Scientist: Which surface of this bacterial DinB-like domain-containing protein does the nanobody cover?

Colleague: Mainly a helical face and the loops nearby, with both greasy and charged side chains. All structures here are computed, and so is every verdict on whether binding rises, falls or holds.

Scientist: The target sequence is: MSDIALFRVLLLHIGAIRQTVSRFSCYFGEMEPWLSGTLTGVHPVPRAVLHCFEQARADLDSWTAGLTPEQLWARPLGLGPAGFHIRHAARSIDRLFTYVQGGLLDEAQMHLLGTEMEAGASREELLDEFGRVTGRVSEQLRALDPAKLEEARGVGRKQLPSTVAGLLIHIAEHTQRHVGEAIVTVRVLKAL

The starting nanobody is: EVQLQESGGGLVQAGGSLRLSCAASGSTSDILRMGWYRQAPGKQREVVAVIFESGSTKYVDSVKGRFTISRDNAKNTVYLQMNSLKPEDTAVYYCNVIVDDPEPRAEWGKGTLVTVSS

Modelled complex:
Amino acid sequence: MSDIALFRVLLLHIGAIRQTVSRFSCYFGEMEPWLSGTLTGVHPVPRAVLHCFEQARADLDSWTAGLTPEQLWARPLGLGPAGFHIRHAARSIDRLFTYVQGGLLDEAQMHLLGTEMEAGASREELLDEFGRVTGRVSEQLRALDPAKLEEARGVGRKQLPSTVAGLLIHIAEHTQRHVGEAIVTVRVLKAL
Amino acid sequence: EVQLQESGGGLVQAGGSLRLSCAASGSTSDILRMGWYRQAPGKQREVVAVIFESGSTKYVDSVKGRFTISRDNAKNTVYLQMNSLKPEDTAVYYCNVIVDDPEPRAEWGKGTLVTVSS
Repeated sequence: MSDIALFRVLLLHIGAIRQTVSRFSCYFGEMEPWLSGTLTGVHPVPRAVLHCFEQARADLDSWTAGLTPEQLWARPLGLGPAGFHIRHAARSIDRLFTYVQGGLLDEAQMHLLGTEMEAGASREELLDEFGRVTGRVSEQLRALDPAKLEEARGVGRKQLPSTVAGLLIHIAEHTQRHVGEAIVTVRVLKAL
Repeated sequence: EVQLQESGGGLVQAGGSLRLSCAASGSTSDILRMGWYRQAPGKQREVVAVIFESGSTKYVDSVKGRFTISRDNAKNTVYLQMNSLKPEDTAVYYCNVIVDDPEPRAEWGKGTLVTVSS
């Protein structure tokens, strides 16, 4: 076999490997939002929260694909349901953002808190609620005056001390914690 | 920590009445809302009635005019007066509170069975 023919065979194998890697990277969204160079007009703190919401939605879309309400509300090994974690994340973003705005929880928010464990919501319903809450909060974050970031805020009735920036960071941390719990619960469920 | 103790369930004929009670103990100064939920066999848990610290109340439509929620703040106790009971009201009734410490969370009682015979 000539050196030219061997070289052509090698180039075809390299091309196939690159095609496979490229398809895999596109499928799993290899460019995570925080590395995307987007939202440069937003202060770095609210920008990080916005990128967190993008990652959270992408992860939820991917890991919950094809799940039925029975699967979303199952309690494998006694874990809290994946559906609960998704709903709790969405409703916690709303409640925590009320504290960012200097407010207290209203009766509608307390009612929604009390119903977080009600099973039966579909994937579409859970992701729609998550999208509505993150969409609304995202609009507010893009408009946030950076001078407010250091303002003191009280958390809950005890008025535990925080700041606007501290609450925003906690929103991102809390969201990813519950998205992670939802993902682990789905993985456990599928392995049983 | 908040502990909830329900009482007052039982068997009653259709058209009859029952009064459920739920006493809260422990760290009760953080209670924002008290309420009752129910779960019928083979169905999901649903809200029945809630009462807020303000005294404001909400009811599911199917019990309006028949059920009355009230609270005694001195005893940290919530009541559900259930009148004109129907077989469809048969369920396990759960006491619920929303506490705010350090973040809002729900706490639940173990439930009390209400059976309404036709």

Numbering runs sequentially along each chain, not by an antibody scheme, and the best design so far is our reference. Would R33M+E53D+I98V change how it binds?

Colleague: Yes, it is predicted to bind more strongly, and becomes the reference. In CDR1, R33 only grazes the target, whereas M33 packs against target M110 and H111, plausibly a better home for an uncharged chain. D53 in CDR2 keeps the salt bridge to target R157 and adds packing, while V98 in CDR3 still rests on target L113. The three share the credit.

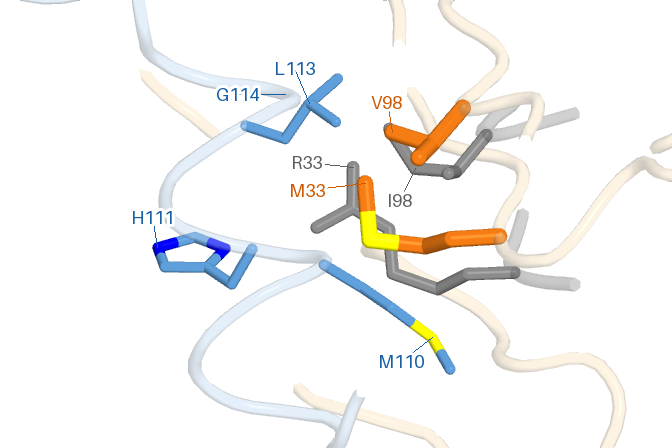
I98V and R33M beside target M110, H111, L113 and G114, with old side chains gray, new ones orange and target residues blue. Each close-up shows one of several predicted models, with close polar atoms joined by dashes; the text goes by what most predictions agree on, which may be fewer bonds.

Scientist: Predict which way S29W shifts affinity.

Colleague: Neither way; it is likely unchanged, so the reference stays. This CDR1 position trades a hydrogen bond to target K158 for packing against it, apparently an even exchange.

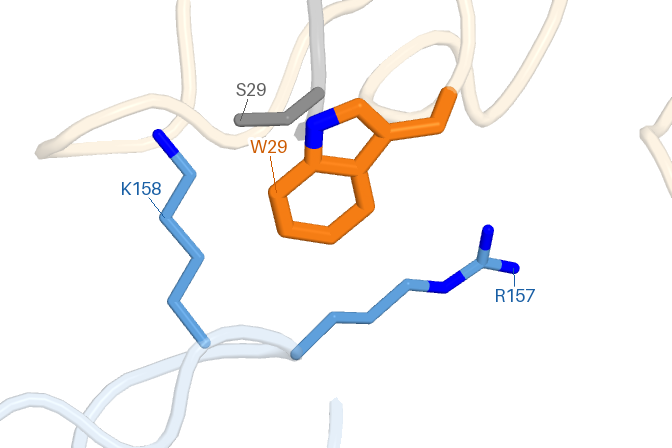
S29W with target R157 and K158.

Scientist: Tell me whether F52W+K58S improves affinity.

Colleague: No, predicted affinity drops sharply. In the reference's CDR2, F52 lies against target E107 and M110, and K58 brushes E107. The larger ring may not fit, but no reliable pose emerges to show that.

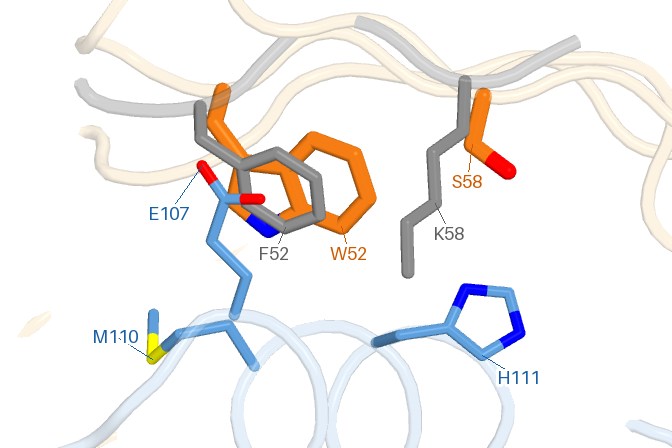
F52W and K58S with target E107, M110 and H111.

Scientist: Would F52H+S54H+P102W bind any differently?

Colleague: Yes, far more weakly in the prediction. The substitutions replace F52's greasy ring, S54's hydrogen bond to target E107 and a CDR3 proline that skims target V155. Their new contacts are unknown, since this design also lacks a dependable pose.

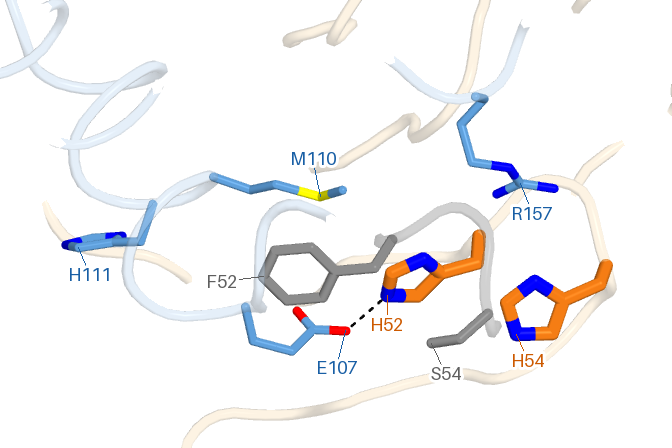
F52H and S54H with target E107, M110, H111 and R157.

Scientist: Which way does M33L+D101K move affinity?

Colleague: It is expected to hold steady, and the reference stands. L33 keeps target M110 but lets go of H111, and CDR3 loses D101's salt bridge to target K158. That bridge may be dispensable, or new framework contacts from binder Y37 and Q44 may compensate.

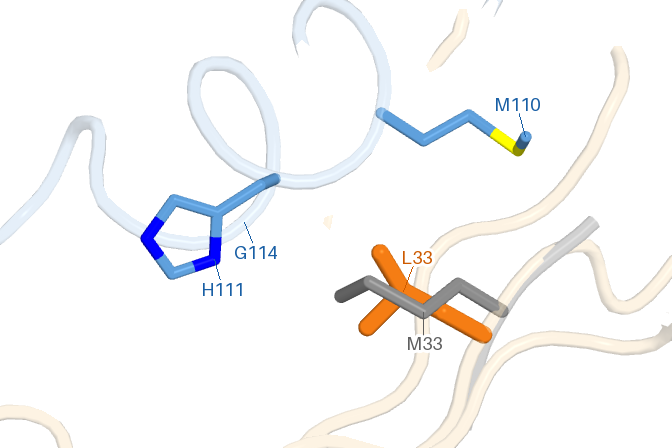
M33L with target M110, H111 and G114.

Scientist: Does R105Y improve affinity?

Colleague: Yes, computed affinity improves, making this the reference. Both side chains at this CDR3 position only graze target L113, so the benefit looks indirect. Binder R45 gains a salt bridge to target E118, binder W108 packs against the same glutamate, and binder P102 reaches target L160.

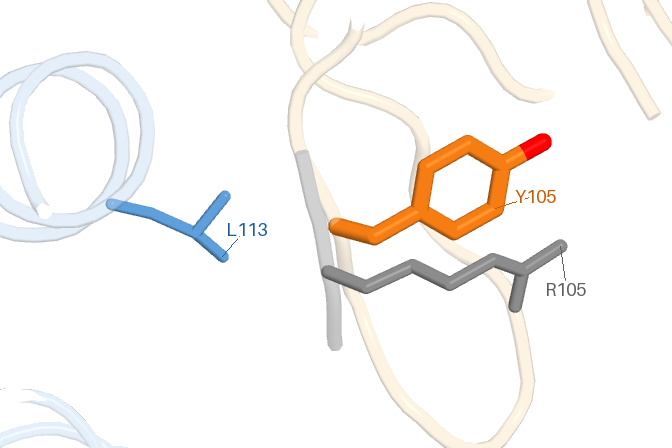
R105Y with target L113.

Scientist: Would F52V+Y105D alter binding?

Colleague: Yes, it is modelled as much weaker. V52 retains target M110 but not E107, and D105 makes no lasting contact. The nanobody shifts, and its R45 loses the bridge to target E118. Either substitution could be responsible.

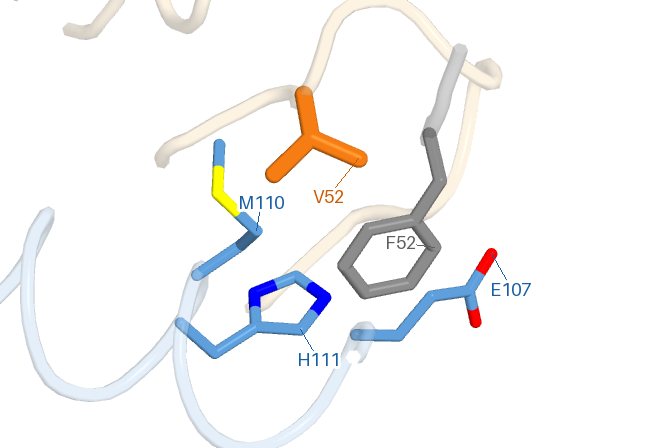
F52V with target E107, M110 and H111.

Scientist: Predict the direction for D53G+A106L.

Colleague: Steeply downward, in all likelihood. Glycine gives up the salt bridge to target R157. L106 in CDR3 meets target L113 and G114 just as alanine does, so its bulk buys no new partner.

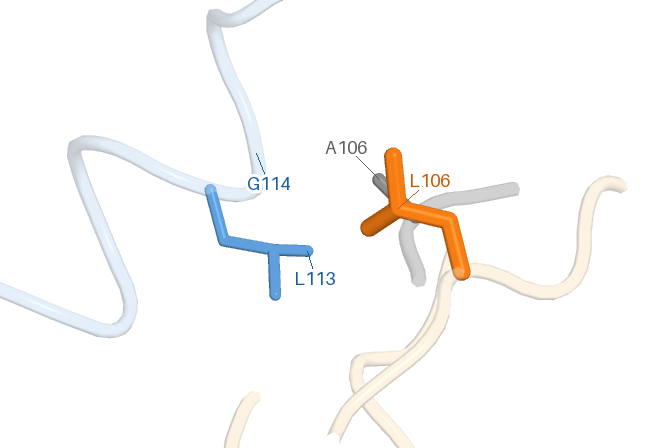
A106L with target L113 and G114.

Scientist: Tell me whether V98S helps.

Colleague: No, predicted affinity falls a long way. Serine still touches target L113, but a small polar group is presumably a poorer partner for leucine than valine or isoleucine. Binder R45 and W108 also lose hold of target E118.

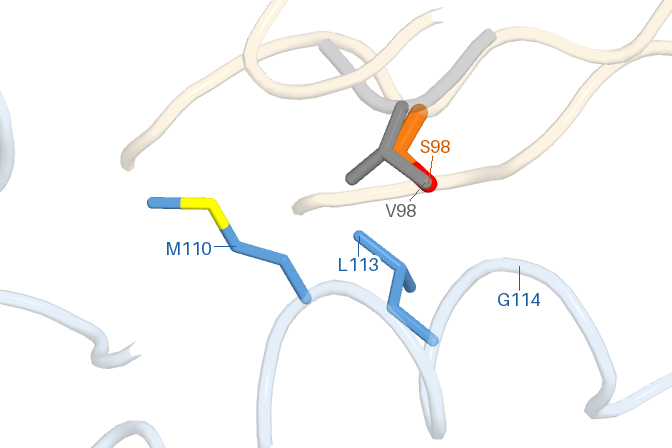
V98S with target M110, L113 and G114.

Scientist: Would M33A+D53G bind differently from the reference?

Colleague: Yes, the expected binding is far weaker. Alanine falls short of target M110 and H111, and glycine has no charge to offer target R157. Hydrophobic packing and a salt bridge disappear together, so their costs can't be separated.

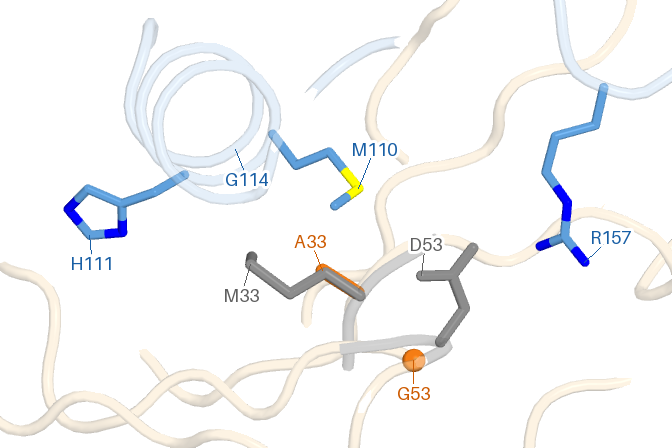
M33A and D53G with target M110, H111, G114 and R157.

Scientist: Where does T28I+K58Q send affinity?

Colleague: Upward, by prediction, and it becomes the reference. Where K58 only brushes target E107, Q58 hydrogen bonds to both E107 and H111, as an amide can both donate and accept. Neither residue at position 28 in CDR1 holds a contact, so Q58 is the likelier cause, though it isn't tested alone.

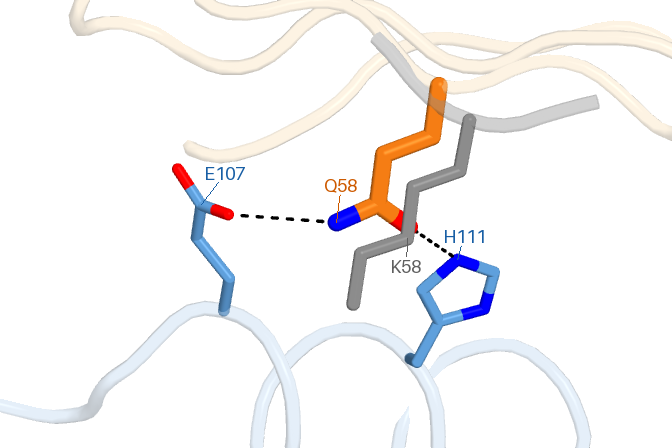
K58Q with target E107 and H111.

Scientist: Does Q58A+N96R improve on that?

Colleague: No, computed affinity drops heavily. Alanine cannot make Q58's hydrogen bonds, and a long arginine replaces N96 in CDR3, which bonds to the backbone of target G114. Crowding is possible, but the pose is too uncertain to tell.

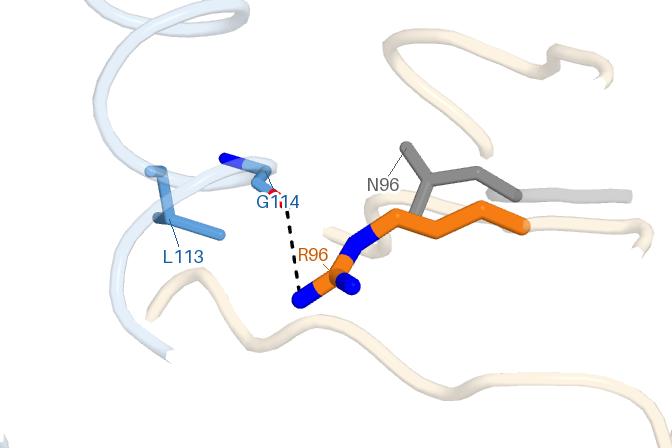
N96R with target L113 and G114.

Scientist: Would M33L+F52L make a difference?

Colleague: Yes, binding is predicted to weaken. L33 swaps target H111 for L113 and G114, and L52 adds H111 to the phenylalanine's partners. But the pose moves, breaking binder Q58's bond to target E107 and binder R45's bridge to target E118. Since M33L is tolerated alongside D101K, suspicion falls on F52L.

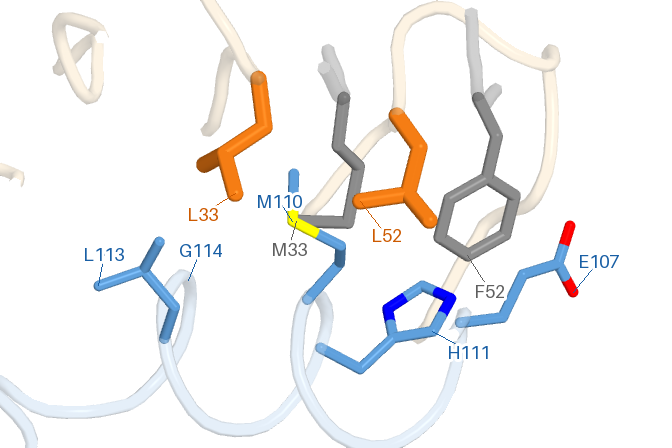
F52L and M33L with target E107, M110, H111, L113 and G114.

Scientist: Predict the shift from D53Q+E103H.

Colleague: Downward, most likely. Neutral Q53 only skims target R157, with no salt bridge. In CDR3, H103 loses the glutamate's faint contacts with target H170, H174 and R177. Both remove negative charge near target arginines, which may explain the decline.

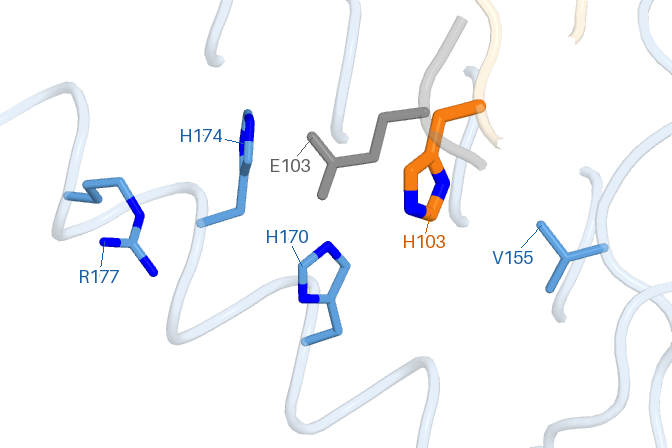
E103H with target V155, H170, H174 and R177.

Scientist: Tell me whether S54P+E103D+Y105T raises affinity.

Colleague: No, modelled affinity drops. D103 gains a hydrogen bond to target H170 and packs against H170 and H174. However, P54 loses serine's light touch on target E107, and T105 merely grazes target F84, H88 and L113. The contacts don't single out a cause.

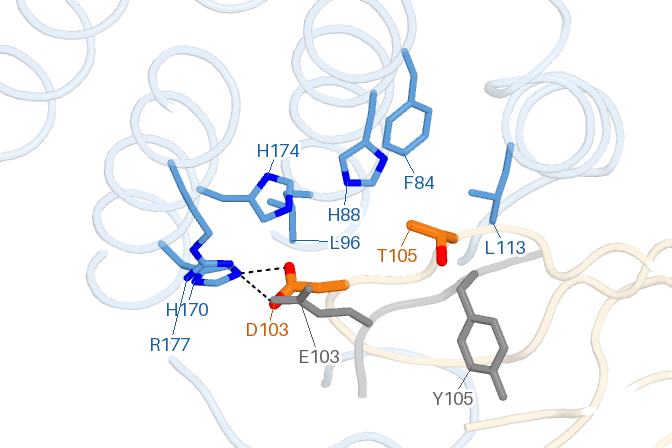
E103D and Y105T with target F84, H88, L96, L113, H170, H174 and R177.

Scientist: Would D53E+Y105I change binding?

Colleague: Yes, it is computed to be much weaker. E53 keeps the salt bridge to target R157, and I105 brushes target L113 as tyrosine does. The contacts don't explain so large a loss.

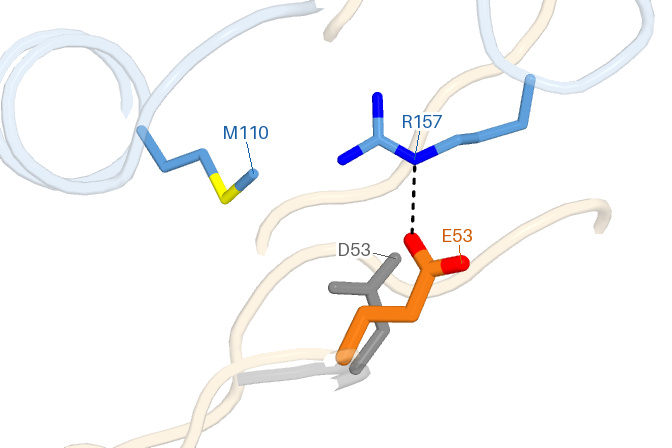
D53E with target M110 and R157.

Scientist: Which direction for L32V+E103D+P104L?

Colleague: Sharply downward, the prediction says. V32 in CDR1 keeps target M110 and R157, D103 bonds to target H170, and L104 adds target R95 and L105 to proline's contact with L113. Yet binder R45 and P102 lose target E118 and L160. Removing a rigid proline might unsettle CDR3.

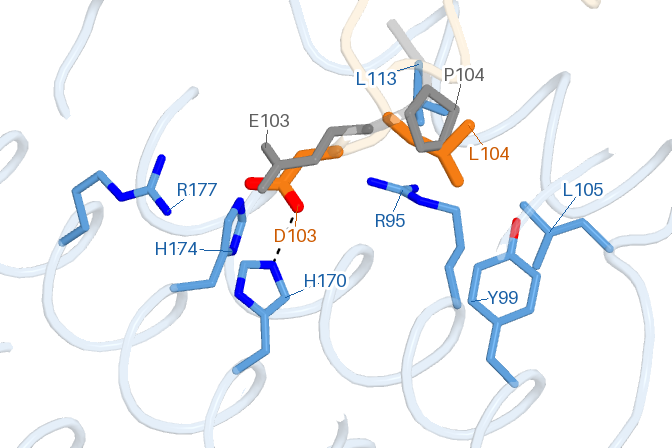
P104L and E103D with target R95, Y99, L105, L113, H170, H174 and R177.

Scientist: Which design is best overall?

Colleague: The one carrying T28I+R33M+E53D+K58Q+I98V+R105Y. It is predicted to bind far better than the start, with a confidently modelled interface.

Its sequence is: EVQLQESGGGLVQAGGSLRLSCAASGSISDILMMGWYRQAPGKQREVVAVIFDSGSTQYVDSVKGRFTISRDNAKNTVYLQMNSLKPEDTAVYYCNVVVDDPEPYAEWGKGTLVTVSS

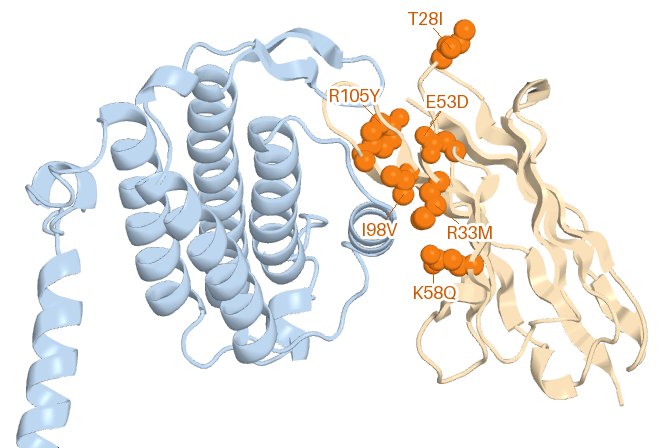
The final complex, with the target pale blue, the binder pale orange and the side chains that differ from the start as orange spheres.

Scientist: So what does this target want from a binder?

Colleague: The predictions favor hydrophobic cover for the helix bearing target M110, H111 and L113, supplied by binder L32, M33, F52 and V98. Around that core they favor polar partners: binder D53 for target R157, Q58 for target E107 and H111, N96 for the backbone of target G114, and R45 for target E118. Tyrosine is preferred at binder position 105, despite little direct contact.

They disfavor serine at binder position 98. Designs that replace F52, D53 or Y105 also fare worse, though always with other substitutions alongside. Extra contacts alone are no guide, especially when they cost the binder ones it already has.